# Replacements in a nanobody designed against CutA

The target was the divalent-cation tolerance protein CutA from an Opitutae bacterium.

Target sequence (possibly one domain of the protein): MENEIVMACTTFSNKEKAFECCRELVREQLVACAQVTGPITSSFLWDGEFCEEMEWKVEMKASIEKIGEVENAVMQLHEYELPQWVTWKVSASPEYGSWVNSGN

Starting nanobody, numbered sequentially along the chain: QVQLAESGGGLVQPGGSLRLSCSASGGDLSGVIFGWYRQAPGKQRELVASIFWGRYGFTNYADSVKGRFTISRDNVEKRVYLEMNNLKPEDTAVYYCNAKINYENYWGQGTQVTVSS

Computed backbone of the complex, before any changes:
């Protein structure tokens, strides 16, 4: 559908890295929009240990065509050995979806 | 399928300089991450520097080479360079050109850099 876009999410332990990620992705015109939310508390198991960490979440809106390039760019910018990378396809309003899919 | 060829390795004295070159062929390079890795005897292969093949080409460096090494690219010739200045004996290693796309890694054959008196 022409109004279909991709949402993507990752997290950083450092606010400045999250901002850098957003800046570089937008400057490269890989995403139409990138938003930082934080601080958040993340709970998870790592190497059998319960962890609670303060993080900053980056949420992105991108076209289906570019999401592979976005993933590559995010992985280069990321500090974690196994970073979060989660995507989901969504319907957007006609004008917003058109804006995301127009390459900006 | 990206194919990579390195050149520019050699023997150099401490404090010297060397420029590595990597030619890339095959396919569209947009969105590819190019990098230089190195492996010293008995050590694991480690990232030295990387560059994103995008509009501006943002870069990353290992702490051990910051300020001494510079990664760059030539979009027309499809080459990636590593300018290595103020070389130290601990920089001695086989240097590999790398390309990453969609979790897949493509490697060159490697070029030896030796820093010795």
């Amino acid at each position: 559908m022409e109004n279909e876009i991709v949402m993507a999410c990752t997290t950083f332990s450092n606010k400045e890295k999250a901002f850098e990620c957003c800046r570089e992705l937008v400057r490269e015109q890989l995403v139409a929009c990138a938003q930082v939310t934080g601080p958040i508390t993340s709970s998870f198991l790592w190497d059998g240990e319960f962890c609670e960490e303060m993080e900053w979440k980056v949420e992105m809106k991108a076209s289906i065509e570019k999401i592979g390039e976005v993933e590559n760019a995010v992985m280069q910018l990321h500090e974690y050995e196994l970073p979060q990378w989660v995507t989901w396809k969504v319907s957007a309003s006609p004008e917003y979806g058109s804006w995301v899919n127009s390459g900006n | 399928q990206v194919q990579l060829a390195e050149s520019g390795g050699g023997l150099v004295q401490p404090g010297g300089s060397l420029r590595l070159s990597c030619s890339a062929s095959g396919g569209d390079l947009s969105g590819v991450i190019f990098g230089w890795y190195r492996q010293a005897p008995g050590k694991q292969r480690e990232l030295v520097a990387s560059i994103f093949w995008g509009r501006y080409g943002f870069t990353n460096y290992a702490d051990s080479v910051k300020g001494r090494f510079t990664i760059s690219r030539d979009n027309v010739e499809k080459r990636v360079y590593l300018e290595m200045n103020n070389l130290k004996p601990e920089d001695t290693a086989v240097y590999y050109c790398n390309a990453k796309i969609n979790y897949e890694n493509y490697w060159g054959q490697g070029t030896q850099v030796t820093v010795s008196s």

All structures and effects reported here came from computational prediction, and none was measured.

## G54L

The G54L variant's predicted affinity for the target was lower than that of the starting design. The replacement put a branched, hydrophobic side chain in place of the flexible Gly54 in the binder's CDR2 loop. Neither design could be placed reliably on the target, so no contact explained the decline, and the starting design remained the best design so far.

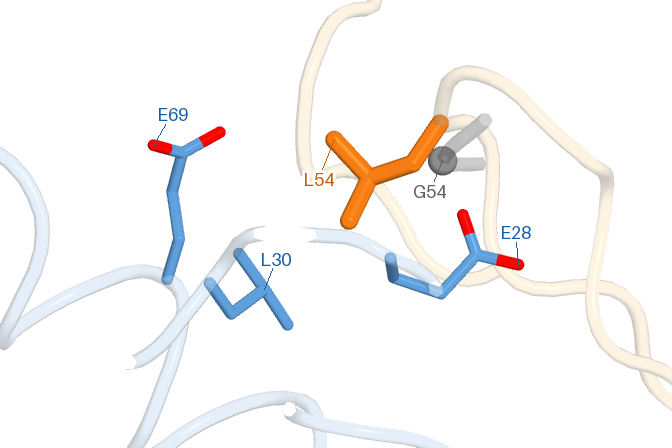
G54L is shown near target Glu28, Leu30 and Glu69, with the old side chain gray, the new one orange and the target's residues blue. Here and below, any dashes link polar atoms that lie close in one sampled model; the discussion ignores those that don't recur across predictions.

## I33R

The I33R variant was predicted to bind more loosely than the best design so far. In the binder's CDR1, hydrophobic Ile33 gave way to a long, positively charged arginine. The binding position remained uncertain, leaving the cause unresolved, and Ile33 was retained.

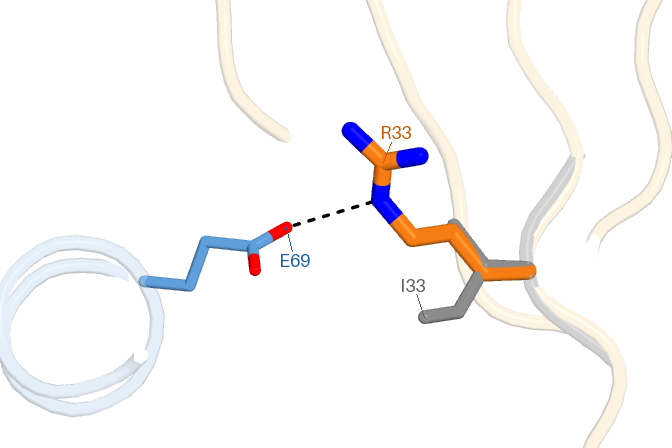
I33R is shown with target Glu69, the old binder laid onto the new pose.

## I33S, S50H and I101Y

Predicted binding was impaired when I33S, S50H and I101Y were combined. The binder acquired a small polar residue in CDR1, an imidazole ring in CDR2 and a phenol ring in CDR3. No dependable interface emerged, and the loss could not be assigned to any one replacement. All three were discarded.

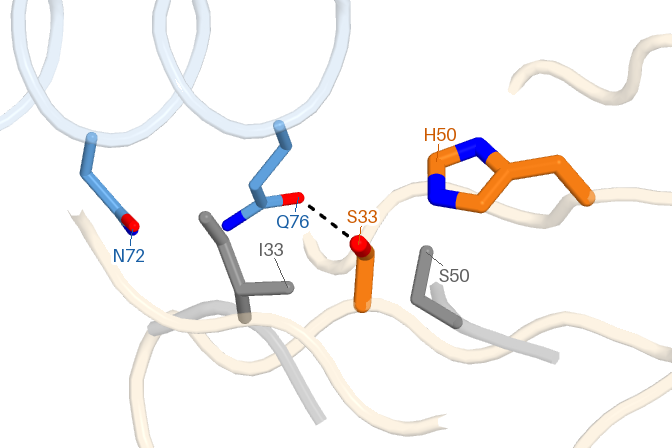
I33S and S50H are shown with target Asn72 and Gln76.

## I51T, G57T and Y103F

The variant carrying I51T, G57T and Y103F had a lower computed affinity than the best design so far. Threonines replaced a hydrophobic residue and a glycine in the binder's CDR2, while Tyr103 in CDR3 lost its hydroxyl group. With the complex still poorly defined, contacts offered no explanation, and the set was dropped.

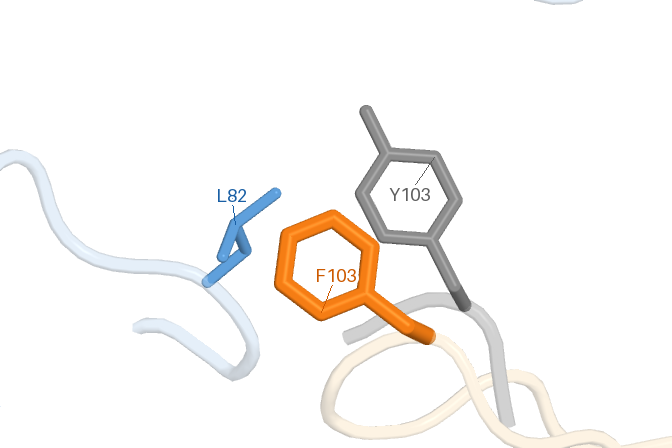
Y103F is shown with target Leu82, the old binder laid onto the new pose.

## I51M, F58D and T59S

Together, I51M, F58D and T59S gave a binder expected to be looser than the best design so far. All lay in CDR2, where the sharpest chemical change exchanged the ring of Phe58 for a negative charge. The variant had no reliable placement, and the individual effects could not be separated. None was kept.

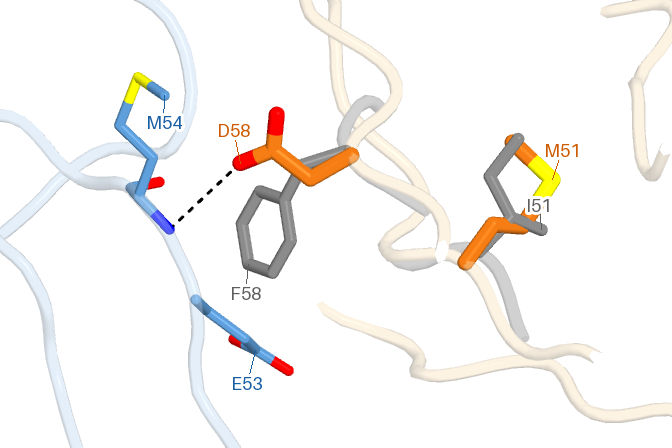
F58D and I51M are shown with target Glu53 and Met54, the old binder laid onto the new pose.

## G31H

Modelled binding to the target was impaired under G31H. Histidine added a polar ring to the binder's CDR1 and restricted a backbone that glycine had left flexible. Either change might have mattered, but there were no trustworthy contacts to distinguish them. Gly31 stayed.

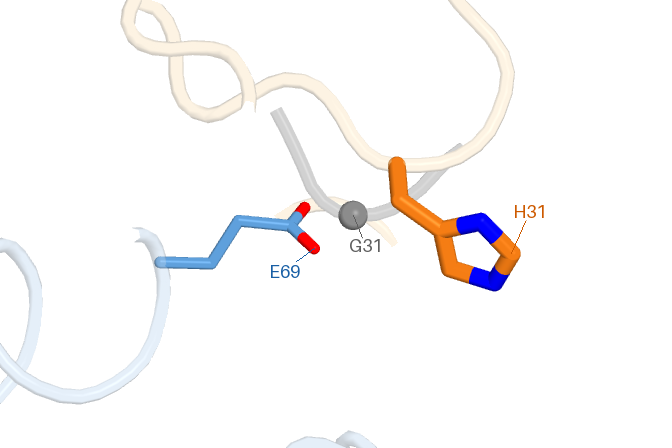
G31H is shown with target Glu69, the old binder laid onto the new pose.

## G31F

The G31F variant's predicted affinity also fell below that of the best design so far, and it was set aside. A nonpolar ring at this binder position thus failed to help, as the polar one had. This suggested a problem with bulk or backbone freedom, although the orientation on the target was again uncertain.

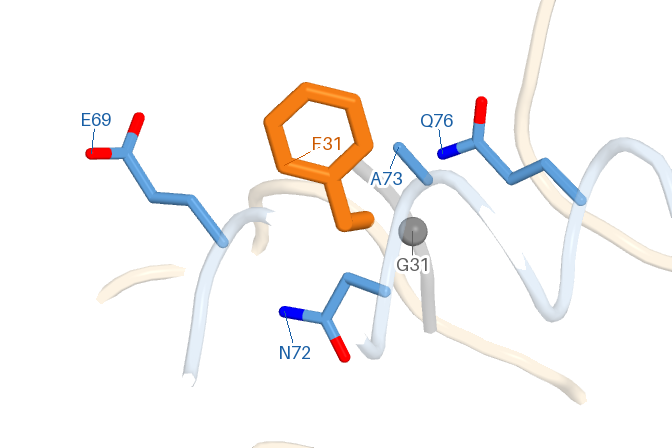
G31F is shown with target Glu69, Asn72, Ala73 and Gln76.

## G54S

G54S was predicted to yield a looser binder than the best design so far and was not adopted. Even small, polar serine was a poorer choice than the binder's Gly54. Taken with G54L, this hinted that CDR2 needed the backbone conformations open to glycine, though no well-defined complex was available to support the inference.

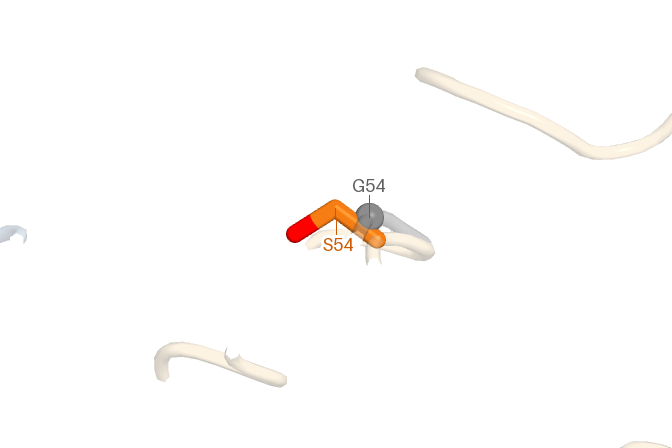
G54S is shown alone, with no target residue close enough to be drawn.

## S50Y, Y56G and F58T

Predicted binding was roughly preserved under S50Y, Y56G and F58T. The binder's CDR2 gained an aromatic ring at position 50 and lost those at 56 and 58. Since neither design had a credible placement, the tie said little about what these positions could tolerate in a formed interface. The starting design was retained.

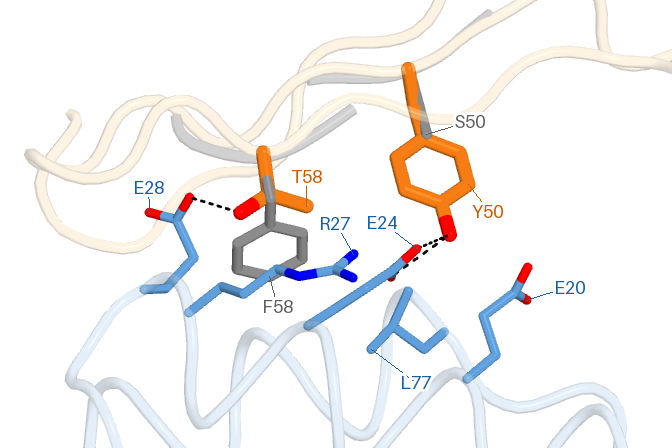
F58T and S50Y are shown with target Glu20, Glu24, Arg27, Glu28 and Leu77, the old binder laid onto the new pose.

## I101F

The I101F variant's computed affinity was higher than that of the best design so far. The binder now took up a defined position, with Phe101 in CDR3 resting against Gly68 in a target helix. Glycine leaves the helix backbone exposed, and a flat ring plausibly covered this surface better than branched isoleucine. The earlier aromatic replacement, I101Y, had come with other changes and was not a clean comparison. I101F was carried forward.

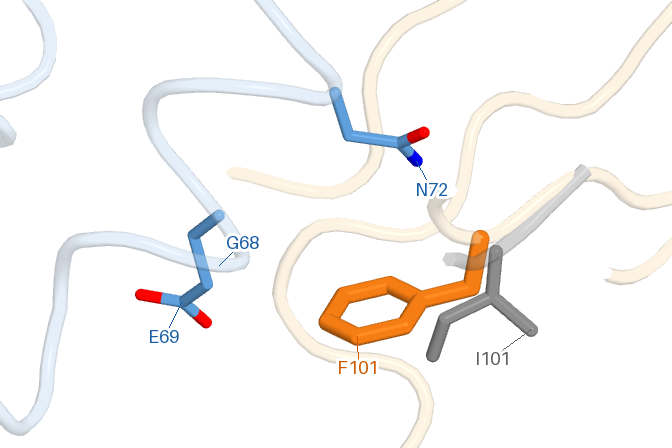
I101F is shown with target Gly68, Glu69 and Asn72.

## G31Y

The G31Y variant was predicted to bind far more loosely than the best design so far. The backbone of the binder's Gly31 had formed hydrogen bonds to target Glu69 and Asn72, but with tyrosine the complex was no longer reliably defined. A close backbone approach to the helix probably left little room for a ring, an inference consistent with G31H and G31F. Glycine was kept.

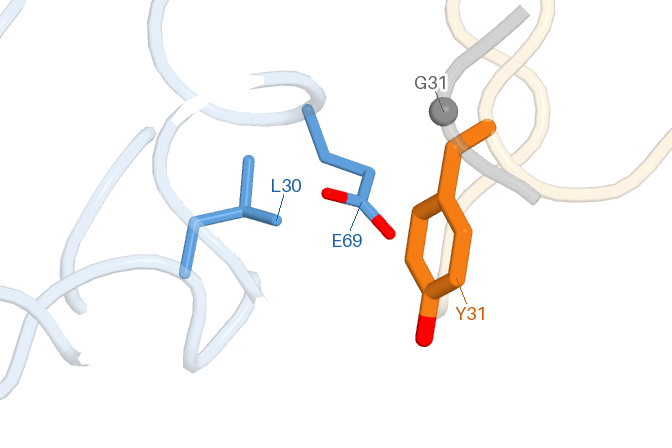
G31Y is shown with target Leu30 and Glu69.

## N102K

Modelled binding was essentially preserved under N102K. The binder's residue 102, in CDR3, made a backbone hydrogen bond to target Asn72 as either asparagine or lysine, which may explain the tolerance. Elsewhere, binder Tyr56 stopped lying against target Glu28, and binder Tyr103 lost its hydrogen bond to target Glu71. The added positive charge brought no evident benefit and was not carried forward.

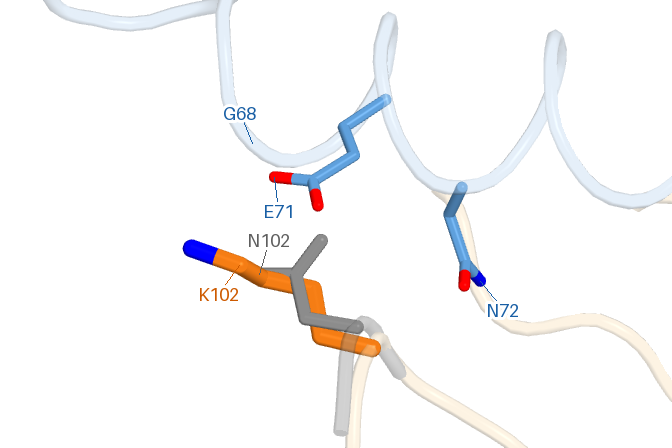
N102K is shown with target Gly68, Glu71 and Asn72.

## I33V

The I33V variant had a higher predicted affinity than the best design so far. Valine, one carbon smaller than isoleucine, maintained this CDR1 position's contact with target Asn72 and Gln76, while the binder's Ser50 newly settled against Gln76. Trimming the side chain may have let the binder sit closer to the helix while keeping a branched, nonpolar surface against it. I33V joined I101F in the best design so far.

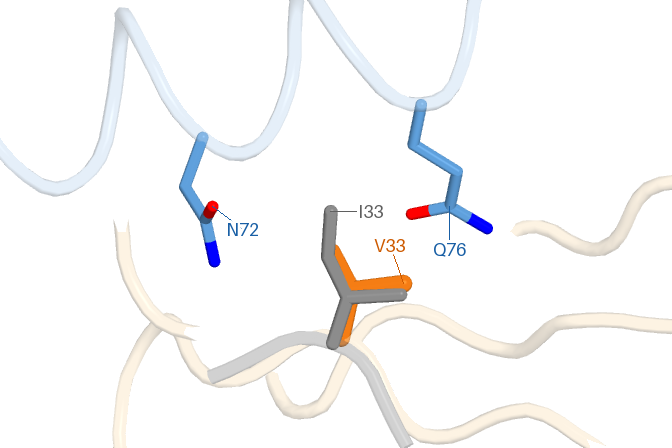
I33V is shown with target Asn72 and Gln76.

## V33A, S50A and Y56I

The combination of V33A, S50A and Y56I was expected to bind more loosely than the best design so far. Binder Ala33 still touched target Asn72 and Gln76. Ala50 also stayed against Gln76 but, lacking a hydroxyl, lost the hydrogen bond that Ser50 had made to it. Ile56 kept both the backbone hydrogen bond and the close contact with target Glu28, yet did not reach Arg27 as Tyr56 had.

Elsewhere, binder Lys100 gained contact with target Asn72 and Met75, while Phe101 lost contact with target Glu69. The losses apparently outweighed the gains, although no single replacement could be blamed. The set was rejected.

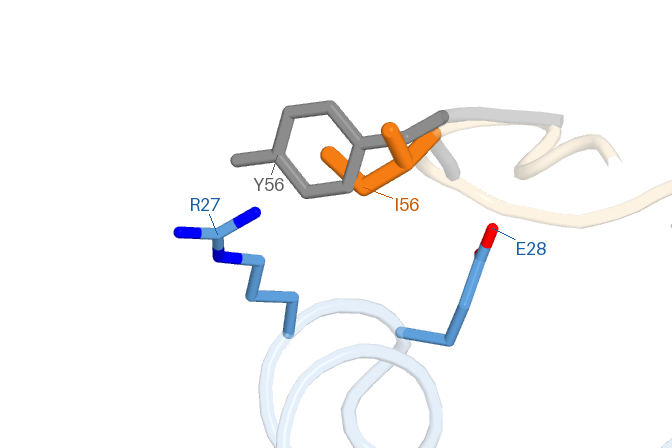
Y56I is shown with target Arg27 and Glu28.

## V33F, G57M and N102S

Predicted binding was severely impaired under V33F, G57M and N102S. Previously, binder Val33 had nestled against target Asn72 and Gln76, and the backbones of Gly57 and Asn102 had hydrogen-bonded to target Glu28 and Asn72, respectively. The variant had no dependable binding position. Crowding by Phe33 or distortion of CDR2 by Met57 were plausible causes, but neither was isolated, and all three replacements were discarded.

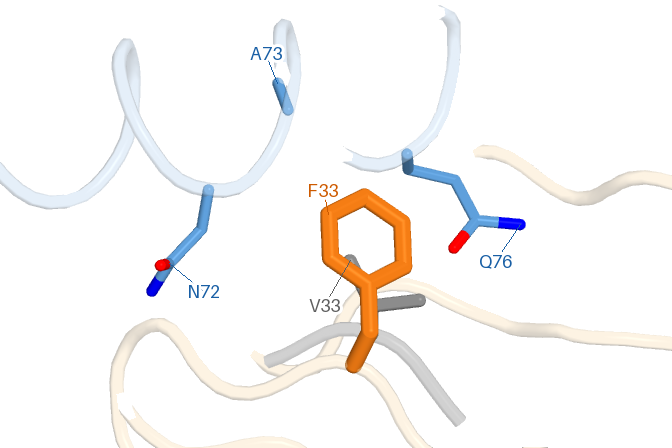
V33F is shown with target Asn72, Ala73 and Gln76.

## F52I, Y56F and Y103I

The variant with F52I, Y56F and Y103I had a far lower computed affinity than the best design so far. Binder Phe52 had covered target Glu28, Leu30 and Ala73. Tyr56 had lain along target Arg27 and Glu28, with a backbone hydrogen bond to the latter, and Tyr103 had hydrogen-bonded to target Glu71. With rings removed at 52 and 103 and hydroxyls at 56 and 103, the binder could no longer be placed with confidence. Lost aromatic surface and lost polar bonding might both have contributed, and the original residues were retained.

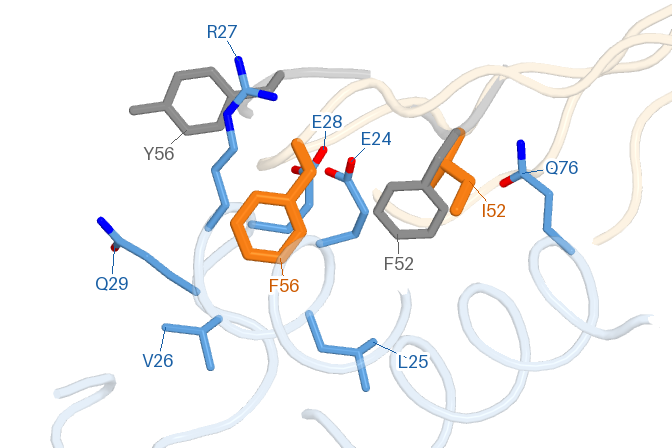
Y56F and F52I are shown with target residues Glu24 through Gln29 and Gln76, the variant laid onto the earlier design's pose.

## V32Y, R55L and E104V

The variant carrying V32Y, R55L and E104V was predicted to bind more tightly than the best design so far. In CDR2, Leu55 kept the backbone hydrogen bond to target Glu28 and the contact with Gln29, in a target loop. It gave up the hydrogen bond from Arg55 to Gln29 but added close contact with Glu28. Binder residue 32 in CDR1 only grazed target Asn72 before and after, and residue 104 in CDR3 made no persistent target contact in either form.

Leucine may have fitted well against the nonpolar stems of Glu28 and Gln29. However, indirect effects of the other replacements could not be excluded, so the gain belonged to the set. All three were kept.

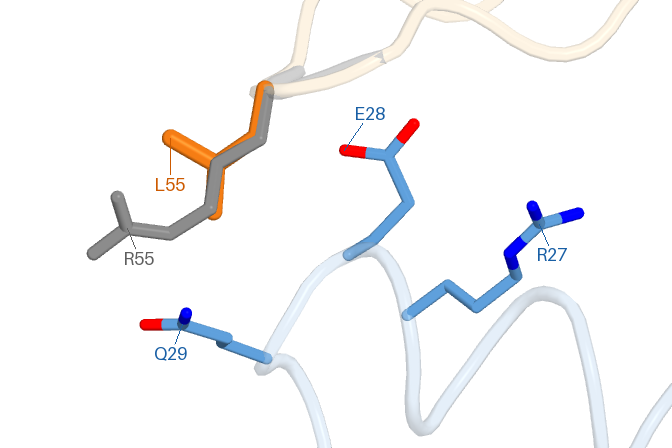
R55L is shown with target Arg27, Glu28 and Gln29.

## The resulting design

The best design overall carried V32Y, I33V, R55L, I101F and E104V. Its predicted binding was far better than that of the starting design, and its interface was modelled with moderate confidence.

Final sequence: QVQLAESGGGLVQPGGSLRLSCSASGGDLSGYVFGWYRQAPGKQRELVASIFWGLYGFTNYADSVKGRFTISRDNVEKRVYLEMNNLKPEDTAVYYCNAKFNYVNYWGQGTQVTVSS

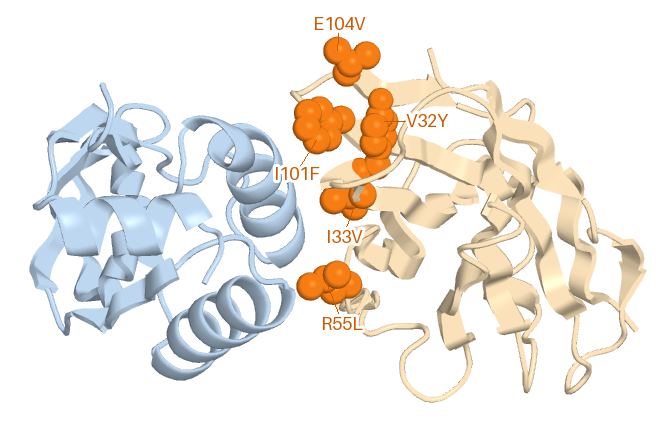
The whole final complex is shown with the target pale blue, the binder pale orange and the side chains that differ from the start as orange spheres.

## What the predictions favored against CutA

The modelled site comprised helical target residues between Glu24 and Glu28 and between Gly68 and Leu77, together with loop residues Gln29 and Leu30. Although rich in glutamate, it was engaged largely through nonpolar contact and backbone hydrogen bonds. The single replacements that added positive charge, I33R and N102K, did not help.

The binder's CDR2 carried much of the interface with aromatic side chains. Phe52 covered target Glu28, Leu30 and Ala73, and Tyr56 lay against Arg27. Phe58 spanned Glu24, Glu28, Ala73, Gln76 and Leu77 and made a backbone hydrogen bond to Gln76. The backbones of binder Leu55, Tyr56 and Gly57 bonded to target Glu28, while the hydroxyl of Ser50 suited target Gln76. These preferences rested on contacts and combined replacements, so they were less certain than those tested singly.

Along the target's Gly68 to Leu77 stretch, the predictions favored glycine at binder position 31, a compact valine at 33, a flat phenylalanine at 101 and a hydrogen-bonding tyrosine at 103. Phe101 ended up against target Glu69 and Tyr103 against Glu71, while the backbones of binder Gly31 and Lys100 bonded to target Asn72.

The predictions argued against rings at binder position 31, arginine at 33, and leucine or serine at 54. They also disfavored combinations that stripped rings and hydroxyls from the formed interface or added bulk at positions 33 and 57.